User: Which surface of the target does this antibody Fv cover? The target is an HMA domain-containing protein from Acidobacteriota.

Target sequence: MKVANESTSEPRKNDNGFTTVTAPEIVCGGCASSITKAFADVEGVSAVEVDVQTKRVTVHHDQATSREKIVEVLDRAGYSAE

Starting Fv: VH: QVQLQESGPGLVKPSETLSLTCTVSGFSISNQLWHWVRQAPGKGLEWLGVIISGGVTNYNTPFTSRLTISVDTSKNQFSLKLSSVTAADTAVYYCARSYQLAFDHWGQGTLVTVSS VL: EIVLTQSPDFQSVTPKEKVTITCRASQSVSSHLHWYQQKPDQSPKLLIKHASLLESGIPSRFSGSGSGTDFTLTINSLEAEDAATYYCQQSNNYPATFGQGTKLEIK

The two are predicted to dock like this:
Amino acid sequence: MKVANESTSEPRKNDNGFTTVTAPEIVCGGCASSITKAFADVEGVSAVEVDVQTKRVTVHHDQATSREKIVEVLDRAGYSAE
Amino acid sequence: QVQLQESGPGLVKPSETLSLTCTVSGFSISNQLWHWVRQAPGKGLEWLGVIISGGVTNYNTPFTSRLTISVDTSKNQFSLKLSSVTAADTAVYYCARSYQLAFDHWGQGTLVTVSS
Amino acid sequence: EIVLTQSPDFQSVTPKEKVTITCRASQSVSSHLHWYQQKPDQSPKLLIKHASLLESGIPSRFSGSGSGTDFTLTINSLEAEDAATYYCQQSNNYPATFGQGTKLEIK
């Protein structure tokens, strides 16, 4: 039951990082919405940016979130990473 | 269209706190990345830090003890406080937005002079 | 932190000539390298993102190339309004870092 206490705490300085992956199946704005939704419940993710033109996803996340987790979320949503 | 505008005092005394606000219009501040970048007169660009609107930050290493970036979503604003300033902190201060970590929108910049 | 070194620091150029500016990174930044133009008393303006992608509204005479550690900004057929200082910036790692700048003047 730590979630409520952690949600009321200020974030630690410099705890935010990012991971960028290319997902070739991204073709339209609907893909961007689906990917953003796929990360909505992933703890430690603070923002998701999807660039349809370059087929890139940048996930902003804490230090505990791995690239492997991000790739797994994308893969389950139908967007396999390169 | 996203527009950013810096505001705050242009003159700050040594040892005091530099305080600036960036007002964002034409776009919601939520779930975007907001940066401060500065440029000392005649010098290049120096990244200070970033905030995501939920309060998550990353600060450039030399500034971690003096810099605070915060966000006020109700006013669609984010801010900079830099404590214990010296003449070396004299610069034009820019707020900026990033998308995919490229700075695609910049404020006009505001000169802050640290002087007695 | 990743250091970006631009060449040249300064160049005086005749209109209609081709201009090449280089940026070398102290370690690989993959394609996470961006180019900005800054005219006197103005804020920087994004020209090229991700090494080679032209930002919307930027004239096609601007182009970028490179990957890893070596990057080039090219201005094909220089115009008078291109007098400015040009910066590269990497986004492979925090902290974001900029090159020292290249000032272009028109003869």
């Amino acid at each position: 039951m730590k979630v409520a206490n952690e949600s009321t705490s200020e974030p630690r300085k410099n705890d935010n990082g990012f991971t960028t992956v290319t997902a070739p199946e991204i073709v339209c704005g609907g893909c961007a919405s689906s990917i953003t939704k796929a990360f909505a419940d992933v703890e430690g993710v603070s923002a998701v940016e999807v660039d349809v033109q370059t087929k890139r996803v940048t996930v902003h996340h804490d230090q505990a979130t791995s690239r492997e987790k991000i790739v797994e979320v994308l893969d389950r949503a139908g967007y396999s990473a390169e | 269209q996203v527009q950013l505008q810096e505001s705050g005092p242009g003159l700050v005394k040594p040892s005091e706190t530099l305080s600036l606000t960036c007002t964002v219009s034409g776009f919601s501040i939520s779930n975007q990345l907001w940066h401060w970048v500065r440029q000392a007169p005649g010098k290049g660009l120096e990244w200070l830090g970033v905030i995501i609107s939920g309060g998550v930050t990353n600060y450039n290493t030399p500034f971690t003890s003096r810099l605070t970036i915060s966000v006020d979503t109700s006013k669609n604003q984010f801010s900079l406080k830099l404590s214990s300033v010296t003449a070396a902190d004299t610069a034009v201060y820019y707020c900026a937005r990033s998308y995919q970590l490229a700075f695609d929108h910049w404020g006009q910049g505001t000169l802050v002079t640290v002087s007695s | 932190e990743i250091v970006l070194t631009q060449s040249p620091d300064f160049q005086s150029v005749t209109p209609k000539e081709k201009v090449t500016i280089t940026c070398r990174a102290s370690q690989s930044v993959s394609s996470h390298l961006h180019w900005y133009q800054q005219k006197p008393d103005q804020s920087p303006k994004l020209l090229i993102k991700h090494a080679s992608l032209l930002e919307s509204g930027i004239p096609s005479r601007f182009s970028g190339s490179g990957s890893g550690t070596d990057f080039t900004l090219t201005i094909n057929s220089l115009e008078a309004e291109d007098a400015a200082t040009y910066y590269c910036q990497q986004s492979n790692n925090y902290p974001a870092t900029f090159g020292q700048g290249t000032k272009l003047e028109i003869k």

Expert: It covers a face made mostly of strands, with loops at the edges. Target residues Asn16, Gly17, Phe18 and His60 form one part, and a charged patch around Glu49, Asp51 and Arg56 forms another. Binder residues carry H: or L: for the heavy or light chain, and target residues have no prefix. Numbering is sequential along each chain shown. All structures and binding outcomes here are computed predictions, not measurements.

User: What does H:Gln100→Arg do?

Expert: The modelled interaction gets much weaker, so the parent sequence, meaning the best design so far, stays as it is. In CDR-H3, H:Gln100 forms backbone-mediated hydrogen bonds with Glu49, hydrogen-bonds to Thr58 and rests against Asp51. Arginine might seem suited to those acidic neighbours, but the mutant has no reliably predicted binding position. The longer, positive side chain may not fit where glutamine does.

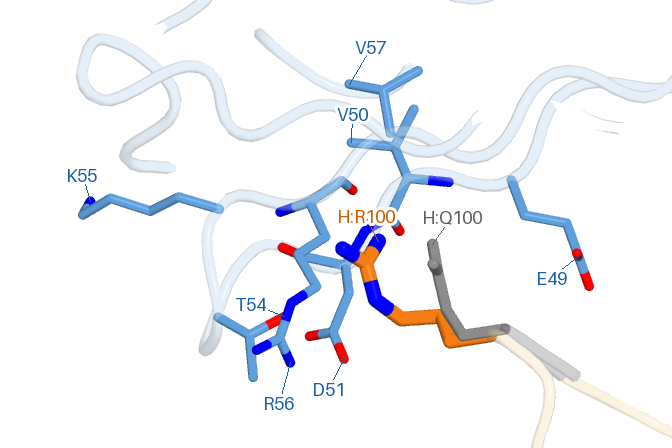
H:Gln100→Arg is overlaid on the parent pose near Glu49, Asp51 and Arg56, with the old side chain gray, the new one orange and target residues blue. These views use one predicted model apiece and draw its polar contacts as dashes; only those that persist from model to model count as bonds in the text.

User: What about L:Ser91→Gln?

Expert: This change weakens the modelled interaction and is dropped. L:Ser91, in CDR-L3, only grazes Phe18. The mutant cannot be placed on the target with confidence, so there are no new contacts to explain the loss, though glutamine may need more room than the loop offers.

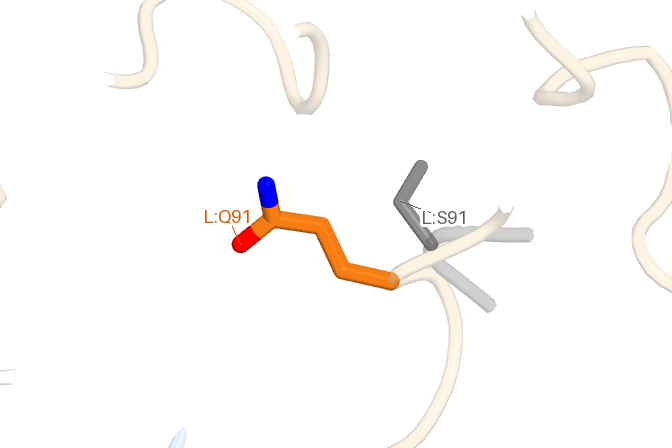
L:Ser91→Gln is overlaid on the parent pose, with no target residue close enough to draw.

User: How does H:Gln100→Glu fare?

Expert: The modelled interaction stays about the same, and the parent sequence keeps glutamine. Glutamate still bonds through its backbone to Glu49, still contacts Asp51 and Thr58, and adds a hydrogen bond to the Val50 backbone. It also brings a negative charge close to Glu49. Elsewhere, L:His32 meets Arg56, while H:Tyr99 loses its packing against Glu49 and Asp51. The gains and costs plausibly cancel in a side chain shaped so much like glutamine.

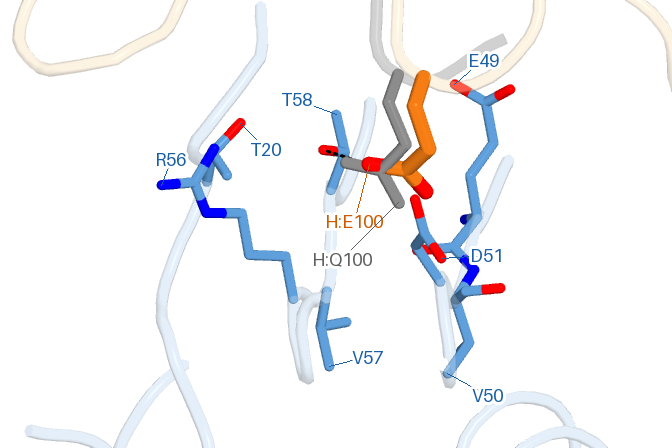
H:Gln100→Glu is shown among Glu49, Val50, Asp51 and Thr58.

User: And L:Ser31→Asp?

Expert: The modelled interaction gets much stronger, and this mutant becomes the parent sequence. In CDR-L1, serine hydrogen-bonds to Arg56, whereas aspartate forms a salt bridge with it. Pairing a short, negative side chain with the positive arginine is the likely source of the gain. Farther away, H:Val56 picks up contact with Ser46 and H:Tyr99 loses contact with Glu49.

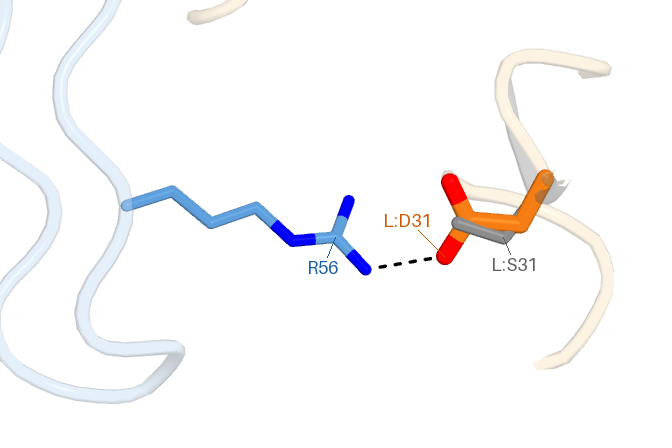
L:Ser31→Asp is shown beside Arg56.

User: What happens with L:Asp31→Trp?

Expert: It makes the modelled interaction weaker, so aspartate stays. Tryptophan lies against Thr20 and Arg56 but cannot form the salt bridge. H:Leu101 also trades His60 for Thr58, and H:Tyr99 comes away from Asp51. A broad aromatic surface seems a poor substitute for a matching charge here.

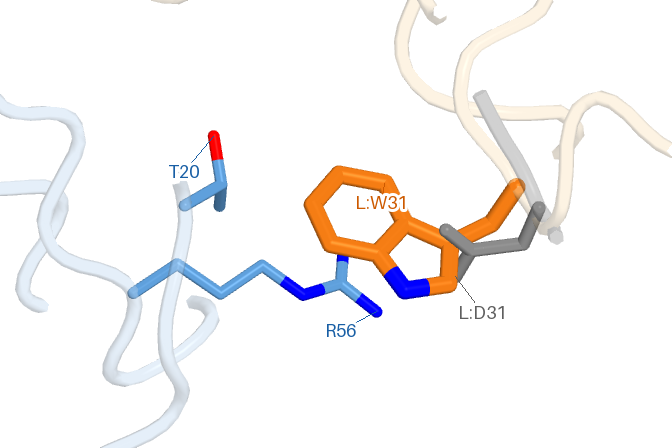
L:Asp31→Trp is shown with Thr20 and Arg56.

User: What is the effect of L:Asn93→Gly?

Expert: The modelled interaction strengthens, and glycine joins L:Asp31 in the parent sequence. This CDR-L3 position only brushes Phe18 with either residue, so its own contacts do not explain the result. Its neighbour L:Tyr94 gains packing against Asn16, while H:Ile52 loses contact with Ala47. Glycine allows backbone angles that other residues resist, which may help the loop settle.

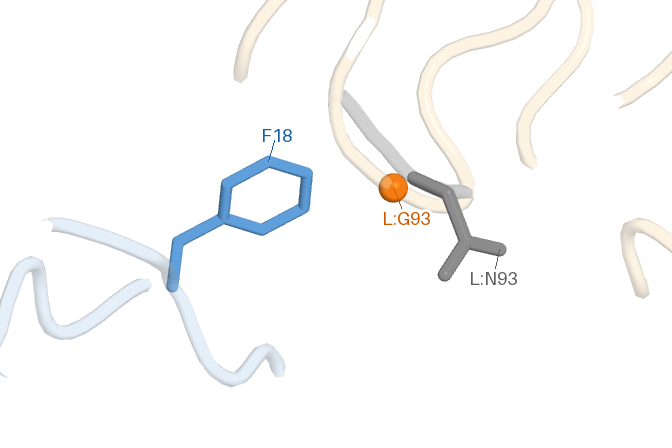
L:Asn93→Gly is shown near Phe18.

User: How about H:Gly55→Trp?

Expert: There is no clear difference in the modelled interaction, and the change is not kept. The CDR-H2 glycine has no consistent target contact, while tryptophan reaches Arg12 in a target loop. Hydrogen bonds also appear from H:Ser53 to the Ser46 backbone, and from H:Asn58 and the H:Thr57 backbone to Asn16. Extra contacts do not necessarily add predicted strength.

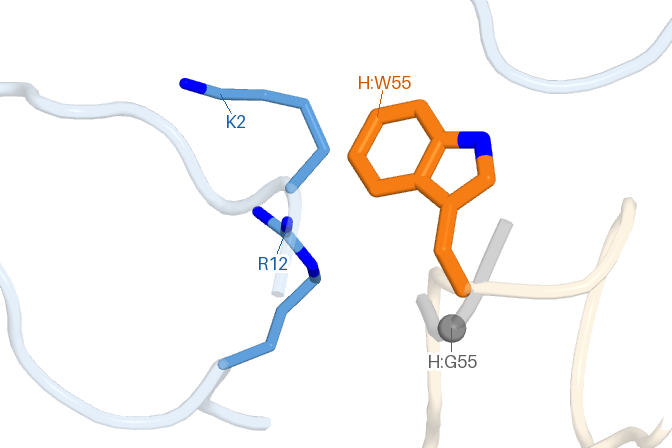
H:Gly55→Trp is shown with Lys2 and Arg12.

User: What does L:Tyr94→Phe do?

Expert: The modelled interaction becomes far weaker, so tyrosine remains. Both rings sit against Asn16, Gly17 and Phe18, and the mutant even adds a hydrogen bond between its backbone and that of Phe18. However, the binder shifts on the target. H:Ile52 leaves Ser46, H:Val56 leaves Asn16, and H:Asn58 moves its hydrogen bond from the Asn16 backbone to that of Gly17. New packing of H:Tyr59 on Asn14 and H:Leu101 on Thr58 does not compensate. The tyrosine hydroxyl may help hold the original arrangement, although it has no evident bond to the target.

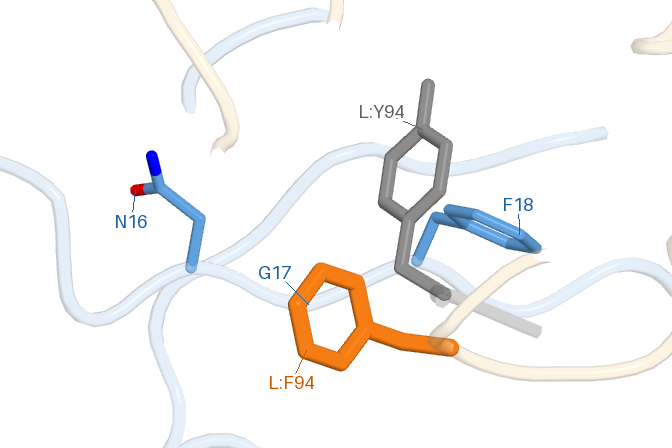
L:Tyr94→Phe is shown with Asn16, Gly17 and Phe18, with the parent overlaid on the mutant pose.

User: And H:Gly54→Glu?

Expert: The modelled interaction is essentially unchanged, and glycine stays. Neither residue makes lasting contact with the target from this CDR-H2 position, so the added charge apparently has no partner. H:Ile52 moves from Ser46 to Ala47, H:Val56 loses Ser46 and L:Tyr94 loses Asn16, with little net effect.

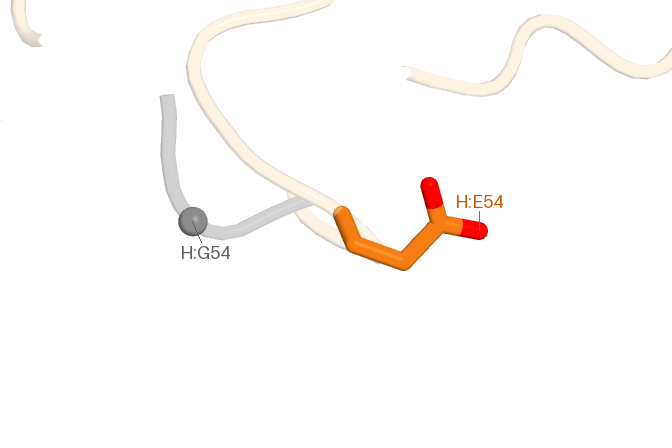
H:Gly54→Glu is shown with the parent overlaid on the mutant pose and no target residue near enough to draw.

User: What comes of H:Tyr99→Phe?

Expert: This mutant has a stronger modelled interaction and becomes the parent sequence. The CDR-H3 tyrosine hydrogen-bonds to the Val50 backbone and leans on Asp51. Phenylalanine gives up that bond and lies against both Glu49 and Asp51. The gain comes even though L:His50 loses its hydrogen bond and packing with Arg56, and L:Tyr94 loses Asn16. Perhaps the ring sits more comfortably with no hydroxyl to satisfy. The same chemical change thus has opposite predicted effects at H:99 and L:94.

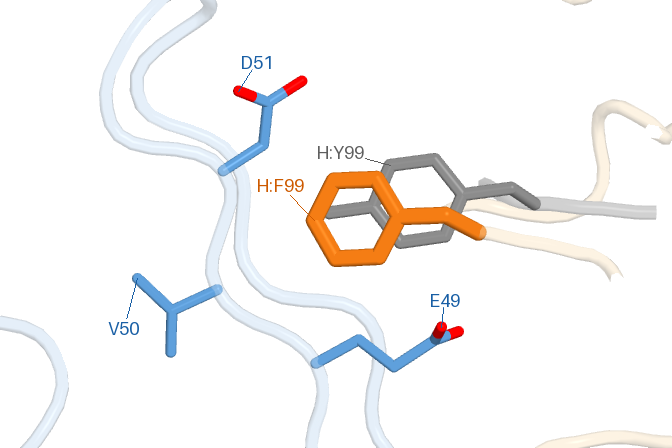
H:Tyr99→Phe is shown with Glu49, Val50 and Asp51.

User: How does H:Gln100→Lys compare with that parent sequence?

Expert: The modelled interaction weakens sharply, and glutamine is retained. Glutamine engages Glu49, Asp51 and Thr58, whereas the lysine mutant has no dependable pose. Arginine behaves the same way and glutamate is tolerated, which suggests that this site favors glutamine's shape and hydrogen bonding over a long, positive side chain, despite the nearby acids.

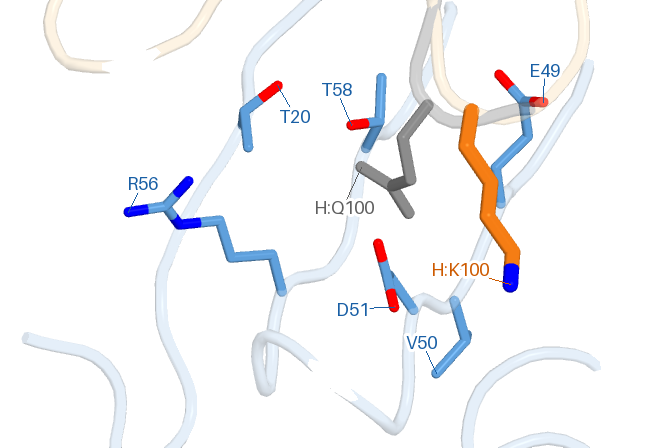
H:Gln100→Lys is shown among Glu49, Asp51, Arg56 and Thr58.

User: What about H:Leu101→Phe?

Expert: The result is a weaker modelled interaction, so leucine stays in CDR-H3. Leucine rests on Phe18. Phenylalanine keeps that contact and reaches His60, while H:Phe99 gains contact with Val50. These additions do not explain the loss, though a larger, rigid ring may crowd the site.

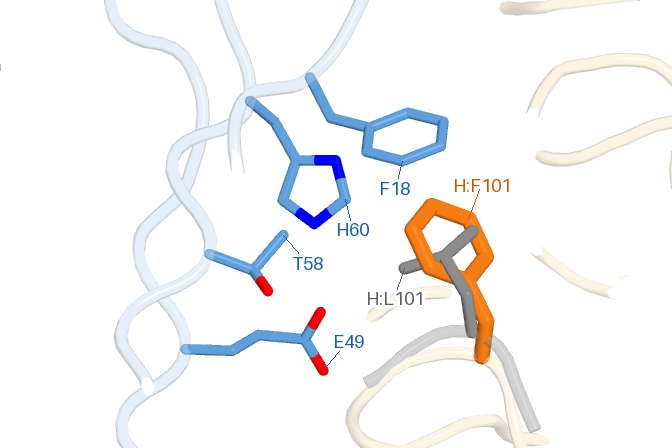
H:Leu101→Phe is shown with Phe18, Glu49, Thr58 and His60.

User: What happens with L:Tyr94→His?

Expert: The modelled interaction gets much weaker, and the change is dropped. Histidine keeps tyrosine's contacts with Gly17 and Phe18 and adds a backbone-to-backbone hydrogen bond with Phe18, but the binder again shifts. H:Val56 loses Asn16, H:Asn58 switches its hydrogen bond from the Asn16 backbone to that of Gly17, and H:Tyr59 touches Asn14 without its former hydrogen bond. A smaller polar ring appears unable to preserve the arrangement that tyrosine supports.

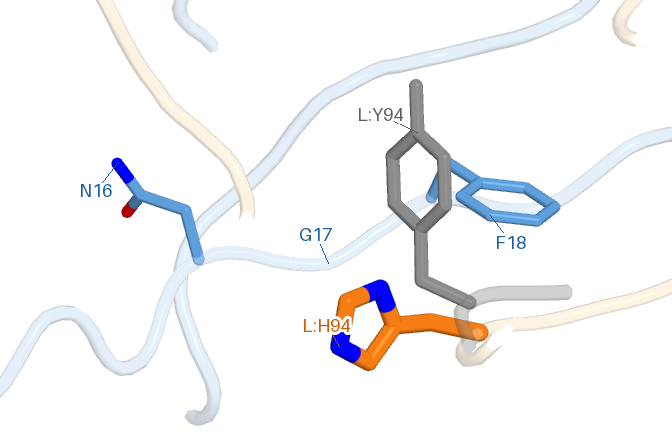
L:Tyr94→His is shown with Asn16, Gly17 and Phe18, with the parent overlaid on the mutant pose.

User: And L:Lys49→Gln?

Expert: The modelled interaction holds roughly level, so the parent sequence keeps lysine. This framework residue only skims Gln53, and glutamine only skims Asp51, while L:His50 regains contact with Arg56. The position seems too peripheral for this change to matter much.

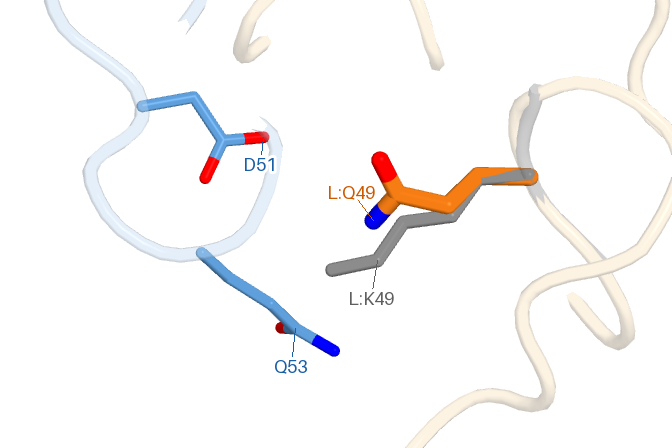
L:Lys49→Gln is shown near Asp51 and Gln53.

User: What does L:Tyr94→Phe do now that H:Phe99 is present?

Expert: Once more the modelled interaction is far weaker, and tyrosine stays. Phenylalanine retains Gly17 and Phe18, adding contact with Asn16 and the backbone bond to Phe18. The binder shifts as before, with H:Val56 losing Asn16 and H:Asn58 bonding to the Gly17 backbone. Seeing this in both backgrounds supports the idea that tyrosine helps set the binder's orientation.

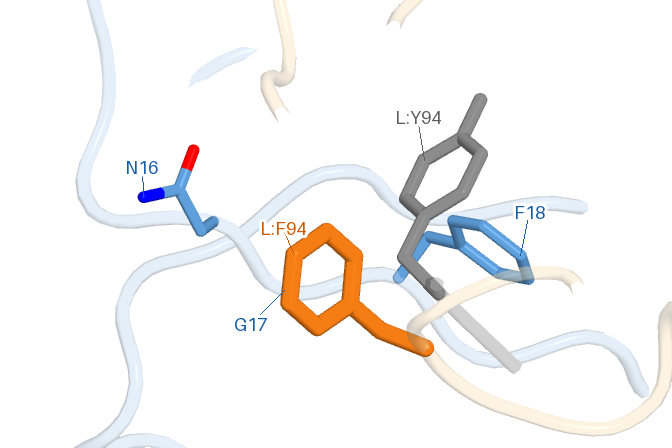
L:Tyr94→Phe is shown beside Asn16, Gly17 and Phe18, with the parent overlaid on the mutant pose.

User: Which design is best overall?

Expert: It is the one combining L:Ser31→Asp, L:Asn93→Gly and H:Tyr99→Phe. Its modelled interaction is much stronger than that of the starting Fv, and its interface is predicted with confidence.

Final Fv: VH: QVQLQESGPGLVKPSETLSLTCTVSGFSISNQLWHWVRQAPGKGLEWLGVIISGGVTNYNTPFTSRLTISVDTSKNQFSLKLSSVTAADTAVYYCARSFQLAFDHWGQGTLVTVSS VL: EIVLTQSPDFQSVTPKEKVTITCRASQSVSDHLHWYQQKPDQSPKLLIKHASLLESGIPSRFSGSGSGTDFTLTINSLEAEDAATYYCQQSNGYPATFGQGTKLEIK

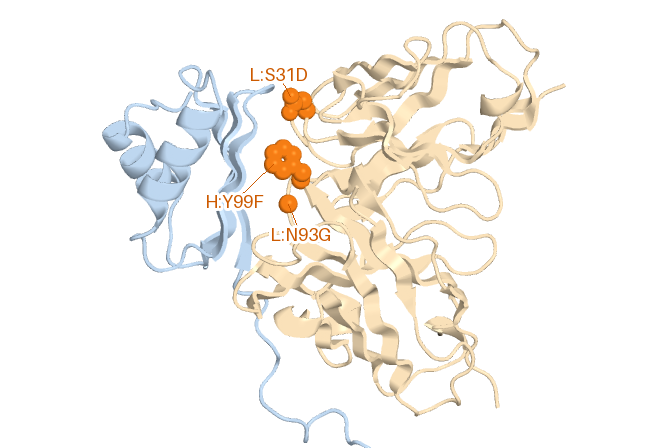
The whole final complex is shown with the target pale blue, the binder pale orange and the side chains that differ from the start as orange spheres.

User: What does this target want from a binder?

Expert: The predictions favor aspartate at L:31 to pair with Arg56, the change with the largest gain. Against Glu49 and Asp51, they favor phenylalanine at H:99 and glutamine, or the similarly shaped glutamate, at H:100, where it also bonds to Thr58. Around Phe18, they favor leucine at H:101, tyrosine at L:94 and small residues nearby, glycine at L:93 and serine at L:91. H:Leu33 and H:Ile52 cover His60, L:His32 meets Thr20, and H:Val56, H:Asn58 and H:Tyr59 hold the stretch around Asn14 and Asn16, though no mutant tests these positions.

The predictions offer little reward for the changes at H:54, H:55 and L:49. They disfavor long, positive side chains at H:100, the bulkier replacements at L:31, L:91 and H:101, and phenylalanine or histidine at L:94, where the local contacts survive but the whole binder shifts.